# A minibinder on the surface of a response regulatory domain

The surface covered by this binder combines an acidic patch, a nonpolar stretch rich in phenylalanine, and loops that offer tyrosine rings and hydrogen-bonding partners. It belongs to a response regulatory domain-containing protein from Chitinophagaceae.

Target sequence: MVTPDKIRKKILLAEDDPDDRGFFFQFLNNRADLVLLPPVENGEEVFEYLAKAHNGTFPDLIILDQNMPKCNGLQTLTILKNNIQYKKIPVFMYSTYTDDYLVKKSMQLGARSVLEKPFSPEGYHKMINEMLELI

Starting minibinder, 72 residues: MSELEERAEYKHRRLYVVAAYYHKEYGIRPFDLTNRQIKELLDAMPPDLLEALVEEQRARMAREARRRRRRQ

Folding the sequences together gives this model.
């Protein structure tokens, strides 16, 4: 027996584009099985968030846009997976365009999966459902 | 709802098409770019070329969907 209120997955999105943050939250906000944590805008802010997080706000998974400024997705992934405190957090990469190099490098560094940004609300739900199956 | 879905499809398809085009034609690696830089490539693309690539991508996706249904 599983109830959404009892087992909700906390998602931290790192995404610098306000439109894409908006799409993510607007298409997924009514999911009873999710807690959409306040998003961050680059890899440096991911680490700032995690340093201040506690039991109620620690993410169950992190989604990283590759194409962020300052500290990009691959750089952020590398640091997360080399940190004893954070390396167990499932990390998913997503990007406007995923070429073979991005996919291979992300998986080598310990990403759980690499996905392209969806075109539709149905695509967002499918993406999240896949992620939830992998954690 | 419908307007938001149209905005997401419009934006993501065009950015995908531009990134793919520059990767394939010029060897530019989109993973080395910021979202702002990818948008600058989109803005610089001739509109007629962009529209043609978008329509080609839509047609390819529709063709793949029909093929998938036939196999089932």
């Amino acid at each position: 027996m599983v109830t959404p209120d009892k087992i909700r997955k906390k998602i931290l999105l790192a995404e610098d584009d306000p439109d894409d943050r908006g799409f993510f939250f607007q298409f997924l906000n009514n999911r009873a099985d999710l807690v959409l944590l306040p998003p961050v805008e680059n890899g440096e802010e991911v680490f700032e968030y995690l340093a201040k997080a506690h039991n109620g706000t620690f993410p169950d998974l992190i989604i990283l846009d590759q194409n962020m400024p300052k500290c990009n997705g691959l750089q952020t992934l590398t640091i997360l997976k080399n940190n004893i405190q954070y390396k167990k957090i499932p990390v998913f990469m997503y990007s406007t365009y995923t070429d073979d190099y991005l996919v291979k490098k992300s998986m080598q560094l310990g990403a759980r999966s690499v996905l392209e940004k969806p075109f539709s609300p149905e695509g967002y739900h499918k993406m999240i459902n896949e992620m939830l199956e992998l954690i | 709802m419908s307007e938001l879905e149209e905005r997401a499809e419009y934006k993501h398809r065009r950015l995908y098409v531009v990134a793919a085009y520059y990767h394939k034609e010029y060897g530019i690696r989109p993973f080395d770019l910021t979202n702002r830089q990818i948008k600058e490539l989109l803005d610089a693309m001739p509109p007629d070329l962009l529209e043609a690539l978008v329509e080609e991508q839509r047609a390819r996706m529709a063709r793949e969907a029909r093929r998938r249904r036939r196999r089932q």

The binder's first helix lay across the target's Phe23, Phe27 and Phe119, passed the acidic Asp17, Asp19 and Asp20, and reached Tyr97. The following loop and the start of the second helix met the target around Asn67. All structures and binding outcomes here are computational predictions, not assay results. Each round tested one substitution in the working design, the best design up to that point.

## The first helix and the loop after it

Round 1 put lysine in place of the binder's Leu15, a first-helix residue resting on the target's Thr96. Taken alone, this variant was predicted to bind less tightly than the working design. The lysine still reached Thr96 but sat near the target's Lys117, and a backbone hydrogen bond between binder Glu9 and target Phe119 disappeared. Repulsion between the positive charges was a likely cause, and leucine stayed.

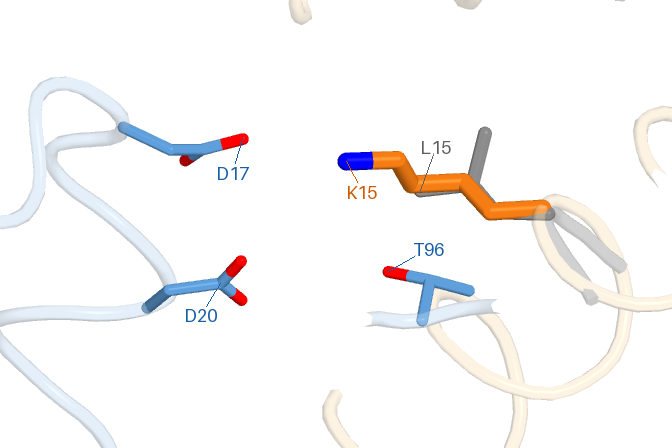
Lysine in place of Leu15, with the old side chain gray, the new one orange, and target residues Asp17, Asp20 and Thr96 blue. Each close-up shows one of several predicted models, with close polar atoms joined by dashes; the text follows the consensus of the predictions, so the two can differ.

Round 2 tried asparagine in place of Leu33, a binder loop residue whose backbone hydrogen-bonded to the target's Asn67. The predicted strength of binding shrank. That bond was lost, as were those from the backbones of binder Pro30 and Phe31 to target Asn67 and Gln66, although binder Arg29 gained contact with target Tyr101. The spread of these losses suggested that leucine, which was retained, helped hold the loop in shape.

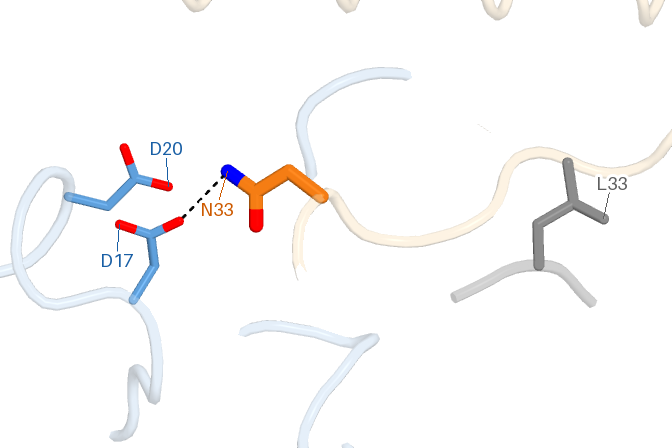
Asparagine in place of Leu33, with the old binder overlaid on the new pose and target Asp17 and Asp20 drawn.

Round 3 placed alanine at the first helix's Arg7, which formed a salt bridge with the target's Asp19 and leaned on Phe23. The modelled grip was no tighter or looser than before. Alanine kept the Phe23 contact and gave up the bridge, which was perhaps worth little because water competes for exposed charges. Like every tie, this left the working design unchanged.

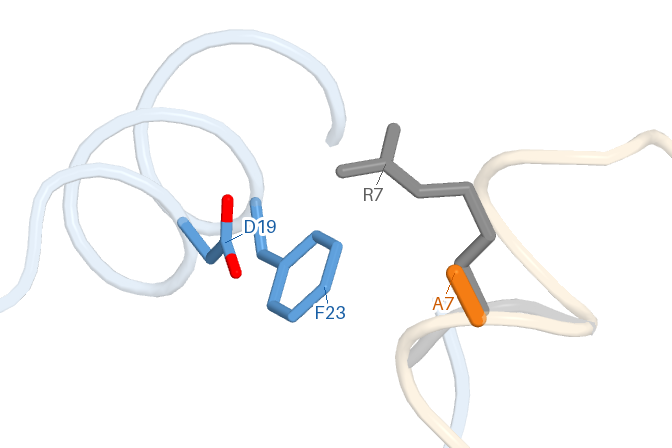
Alanine in place of Arg7, beside target Asp19 and Phe23.

Round 4 tested leucine in place of the same Arg7, the partner of target Asp19 and Phe23. This binder was expected to engage the target about as tightly as the working design. Leucine touched Phe23, while binder Lys39 gained a salt bridge to target Asp17 and binder Phe31 reached target Asp99. Neither charge nor extra nonpolar bulk seemed important at position 7.

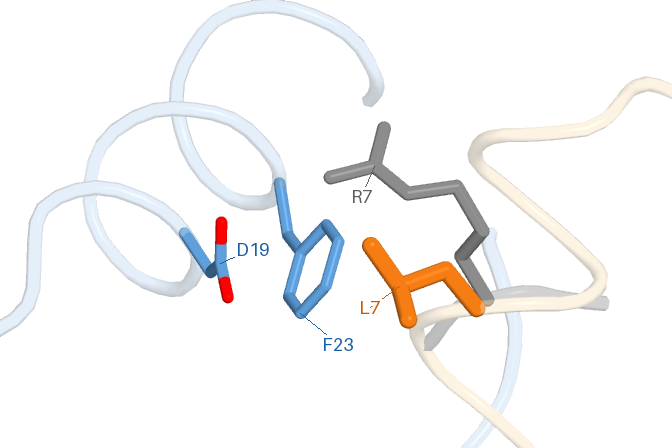
Leucine in place of Arg7, beside target Asp19 and Phe23.

## The end of the loop and the third helix

Round 5 introduced glutamate in place of the binder's Thr34, which lay against the target's Pro69. On its own, the substitution left predicted binding about the same. Glutamate kept that contact, and binder Phe31 again met target Asp99. Either side chain could plausibly offer the proline ring enough carbon surface.

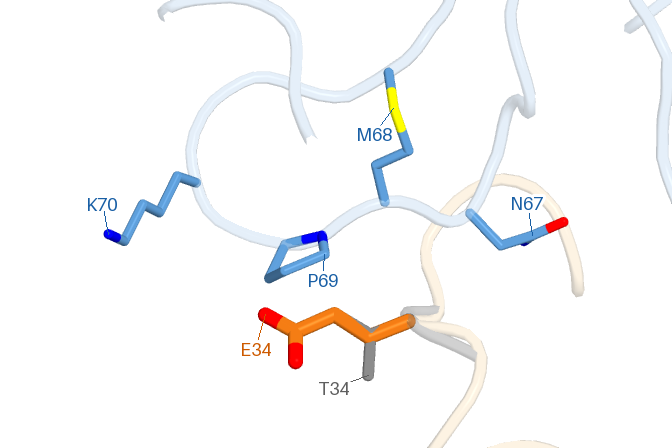
Glutamate in place of Thr34, with target Asn67, Met68, Pro69 and Lys70.

Round 6 put glutamate in place of Arg60, a third-helix residue with no lasting target contact. The computed binding strength persisted. Glutamate found no partner either, so the charge reversal was probably too remote to matter.

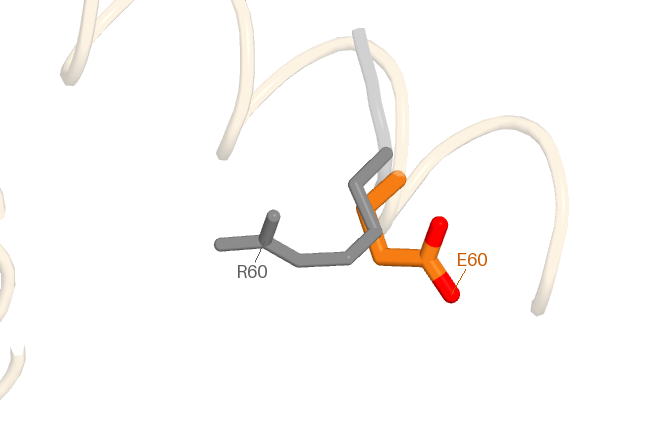
Glutamate in place of Arg60, with no target residue near enough to draw.

## Around the target's Tyr97 and Asn67

Round 7 tried glutamate in place of the first helix's Tyr16, whose ring nestled against the target's Thr96, Tyr97 and Glu116. The predicted grip was looser than before. Glutamate only grazed Thr96 and Tyr97, and a new hydrogen bond from binder Asn35 to target Glu15 did not compensate. A smaller, charged side chain presumably could not replace the ring's broad surface, so tyrosine stayed.

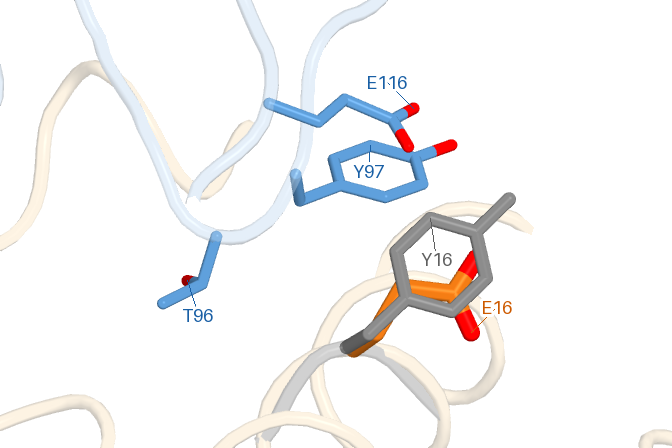
Glutamate in place of Tyr16, with target Thr96, Tyr97 and Glu116.

Round 8 tested serine in place of the binder's Leu33, whose backbone bonded to target Asn67. The binder bearing serine was predicted to engage less tightly than the working design, and was set aside. This time the bond survived, so the contacts did not explain the loss. Since both polar replacements fared worse, leucine may have supported the binder's own fold.

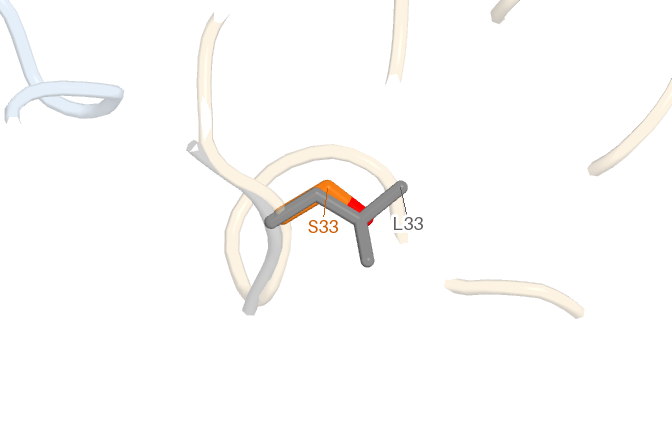
Serine in place of Leu33, with no target residue close enough to show.

Round 9 put glycine in place of the first helix's Ala20, which touched the target's Tyr97. Taken alone, this variant was expected to bind about as tightly as the working design. Glycine scarcely reached the ring, suggesting that alanine's methyl group contributed little.

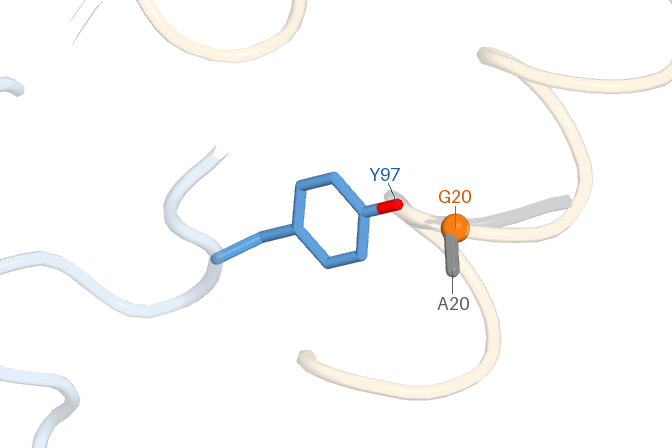
Glycine in place of Ala20, beside target Tyr97.

## The phenylalanine cluster and the acidic patch

Round 10 introduced isoleucine in place of the first helix's Ala8, which faced the target's Phe23 and Phe27. Predicted binding strength held steady. Isoleucine kept both contacts and extended to target Phe119, Pro121 and Tyr124. Any benefit from burying more surface may have been offset by the cost of fitting a larger side chain.

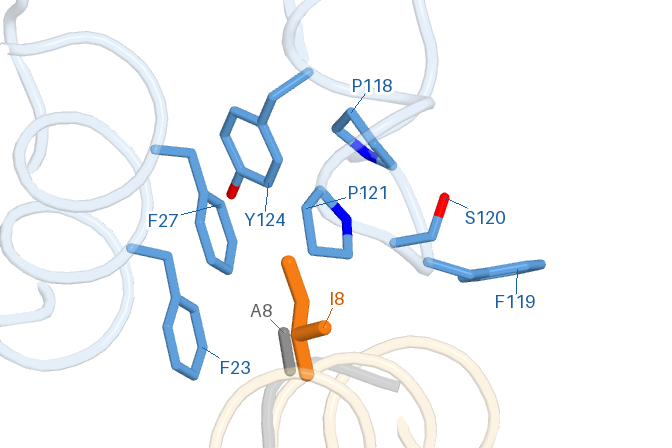
Isoleucine in place of Ala8, among target residues including Phe23, Phe27, Phe119, Pro121 and Tyr124.

Round 11 tried glutamate in place of the binder's His12, one helical turn along. Histidine hydrogen-bonded to the target's Asp20 and the backbone of Pro118, and touched Phe23, Lys117 and Phe119. The modelled grip was essentially unchanged. Glutamate kept the Phe119 contact but brought its negative charge near Asp20, while binder Asn35 bonded to target Glu15. Tolerance of such an awkward exchange hinted that histidine's contacts had little net value.

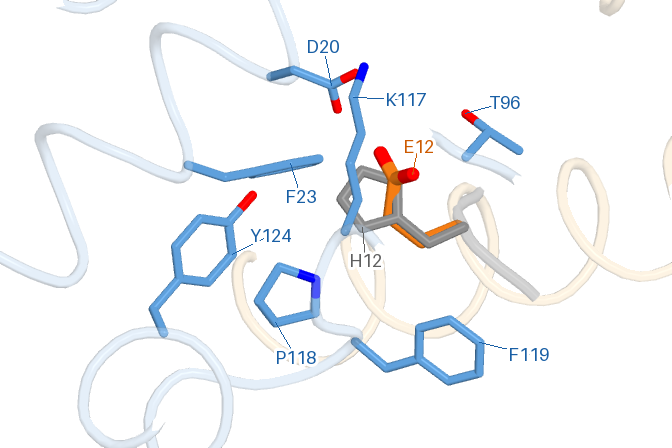
Glutamate in place of His12, with target residues including Asp20, Phe23, Lys117 and Phe119.

Round 12 put threonine in place of that same His12, with its bonds to target Asp20 and Pro118. This binder was predicted to engage the target more tightly, and it became the working design. Threonine lost both bonds but rested on target Lys117 and Phe119. Elsewhere, binder Asn35 bonded to target Glu15 and binder Lys39 bridged to target Asp17, although each pairing had appeared before without a gain. A small, neutral side chain may have relieved crowding without bringing glutamate's repulsion.

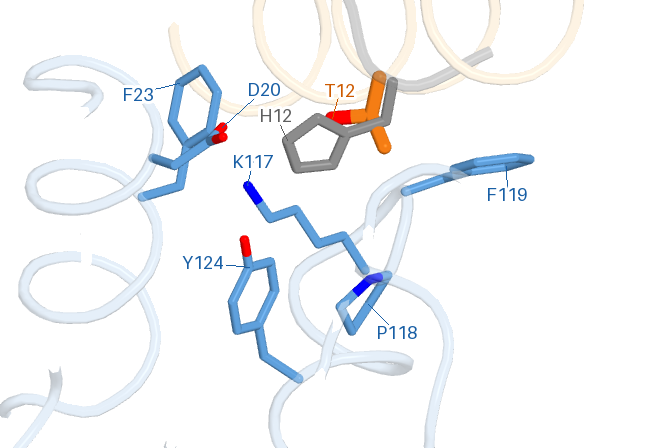
Threonine in place of His12, with target residues including Asp20, Lys117, Pro118 and Phe119.

Round 13 tested leucine in place of Glu5, which met the target's Pro121 near the start of the first helix. By itself, the substitution weakened predicted binding and was dropped. Leucine touched target Ser120 as well as Pro121, but binder Lys11 lost its salt bridge to target Asp20. A subtle shift of the helix could have traded a useful charge pair for a minor contact.

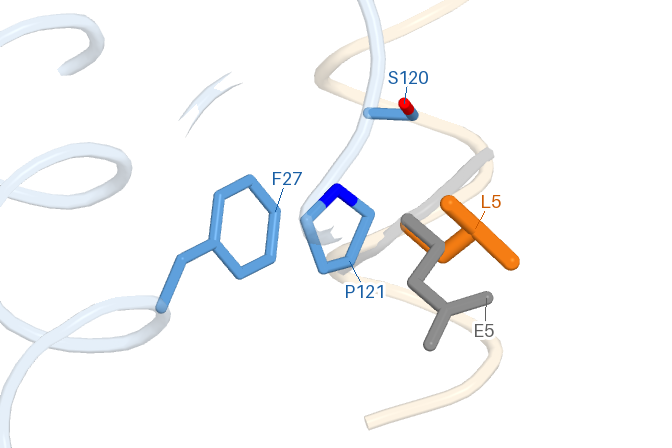
Leucine in place of Glu5, near target Phe27, Ser120 and Pro121.

Round 14 introduced glutamate in place of the binder's Lys11, which formed salt bridges with target Asp17, Asp19 and Asp20. The computed strength of binding fell. Those bridges vanished and glutamate sat close to Asp19, although binder Lys39 now paired with that aspartate. Replacing attraction with repulsion at the acidic patch was the likely cause, and lysine stayed.

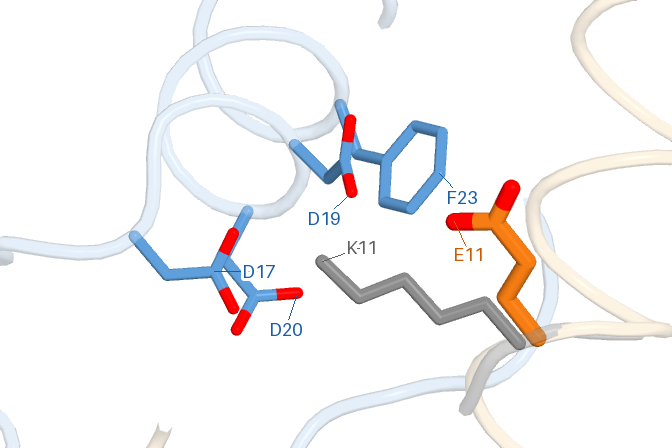
Glutamate in place of Lys11, with target Asp17, Asp19, Asp20 and Phe23.

Round 15 put leucine in place of the binder's Ala8, still against target Phe23 and Phe27. The expected grip was neither tighter nor looser. Leucine added contacts with target Phe119, Ser120 and Tyr124, while binder Glu9 lost its backbone bond to Phe119. As with isoleucine, the extra bulk seemed to cost about as much as it earned.

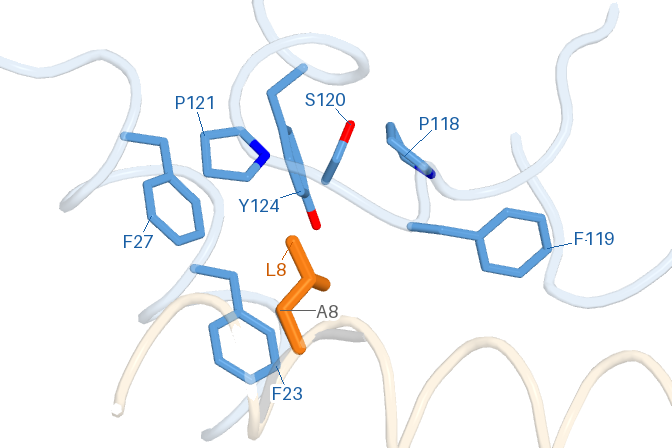
Leucine in place of Ala8, among target residues including Phe23, Phe27, Phe119, Ser120 and Tyr124.

## Around the target's Tyr101 and Tyr97

Round 16 tried alanine in place of the binder loop's Phe31, which lay against target Gln66, Asp99, Tyr101 and Leu102 and bonded to Gln66 through its backbone. The binder bearing alanine was predicted to engage more tightly, and the substitution was carried forward alongside Thr12. Alanine still touched Tyr101 and Leu102, and its backbone now bonded to Asp99 as well as Gln66. Binder Arg29 reached target Tyr101, while binder His23 lost its hydrogen bond to target Tyr97. Removing the bulky ring probably let the loop settle more snugly.

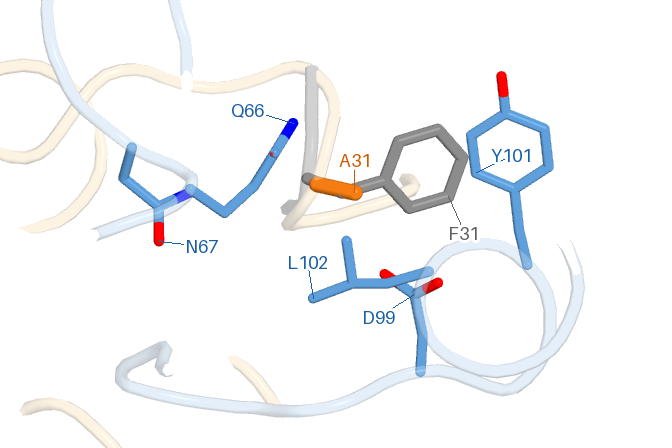
Alanine in place of Phe31, with target Gln66, Asn67, Asp99, Tyr101 and Leu102.

Round 17 tested phenylalanine in place of the binder's Tyr16, which by then touched target Thr96, Tyr97, Glu116 and Phe119. Taken alone, this variant was expected to bind about as tightly as the working design, so tyrosine remained. Phenylalanine preserved all those contacts. Together with the glutamate result, this suggested that the ring mattered and the hydroxyl was dispensable.

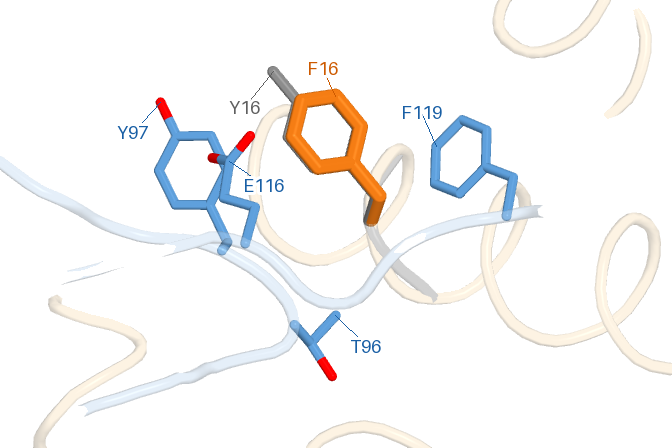
Phenylalanine in place of Tyr16, with target Thr96, Tyr97, Glu116 and Phe119.

## The interface as a whole

The best design carried threonine in place of His12 and alanine in place of Phe31, and its predicted binding was far better than that of the starting design.

Final sequence: MSELEERAEYKTRRLYVVAAYYHKEYGIRPADLTNRQIKELLDAMPPDLLEALVEEQRARMAREARRRRRRQ

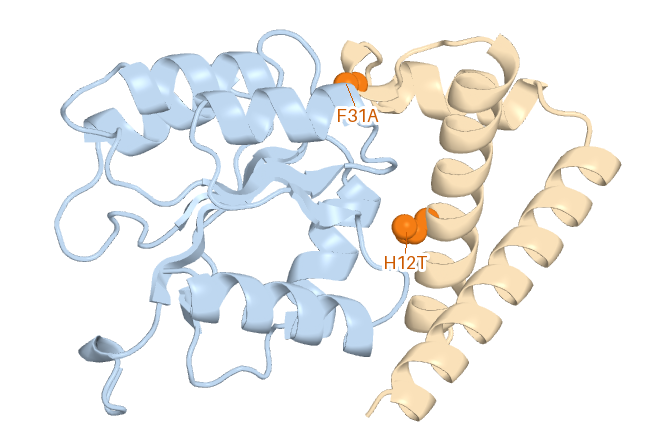
The final complex, with the target pale blue, the binder pale orange, and side chains that differ from the start as orange spheres.

The predictions favor a binder with a positive charge at position 11, facing the target's aspartates, and an aromatic ring at 16, against the target's Thr96 and Tyr97. They favor a small, neutral side chain at 12, alanine at 31 and leucine at 33, the last two probably helping the loop present its backbone to the target's Gln66, Asn67 and Asp99. Binder Leu4 on the phenylalanine cluster and binder Asn35, bonded to target Asp16, Asp65 and Asn67, also belonged to the final interface, though neither was varied.

Binder positions 7, 8, 20, 34 and 60 tolerated the substitutions tried without gaining from them. The predictions argue against glutamate at 11 or 16, lysine at 15, leucine at 5 and small polar residues at 33. On this surface they favor matched charges and a comfortable fit over added bulk.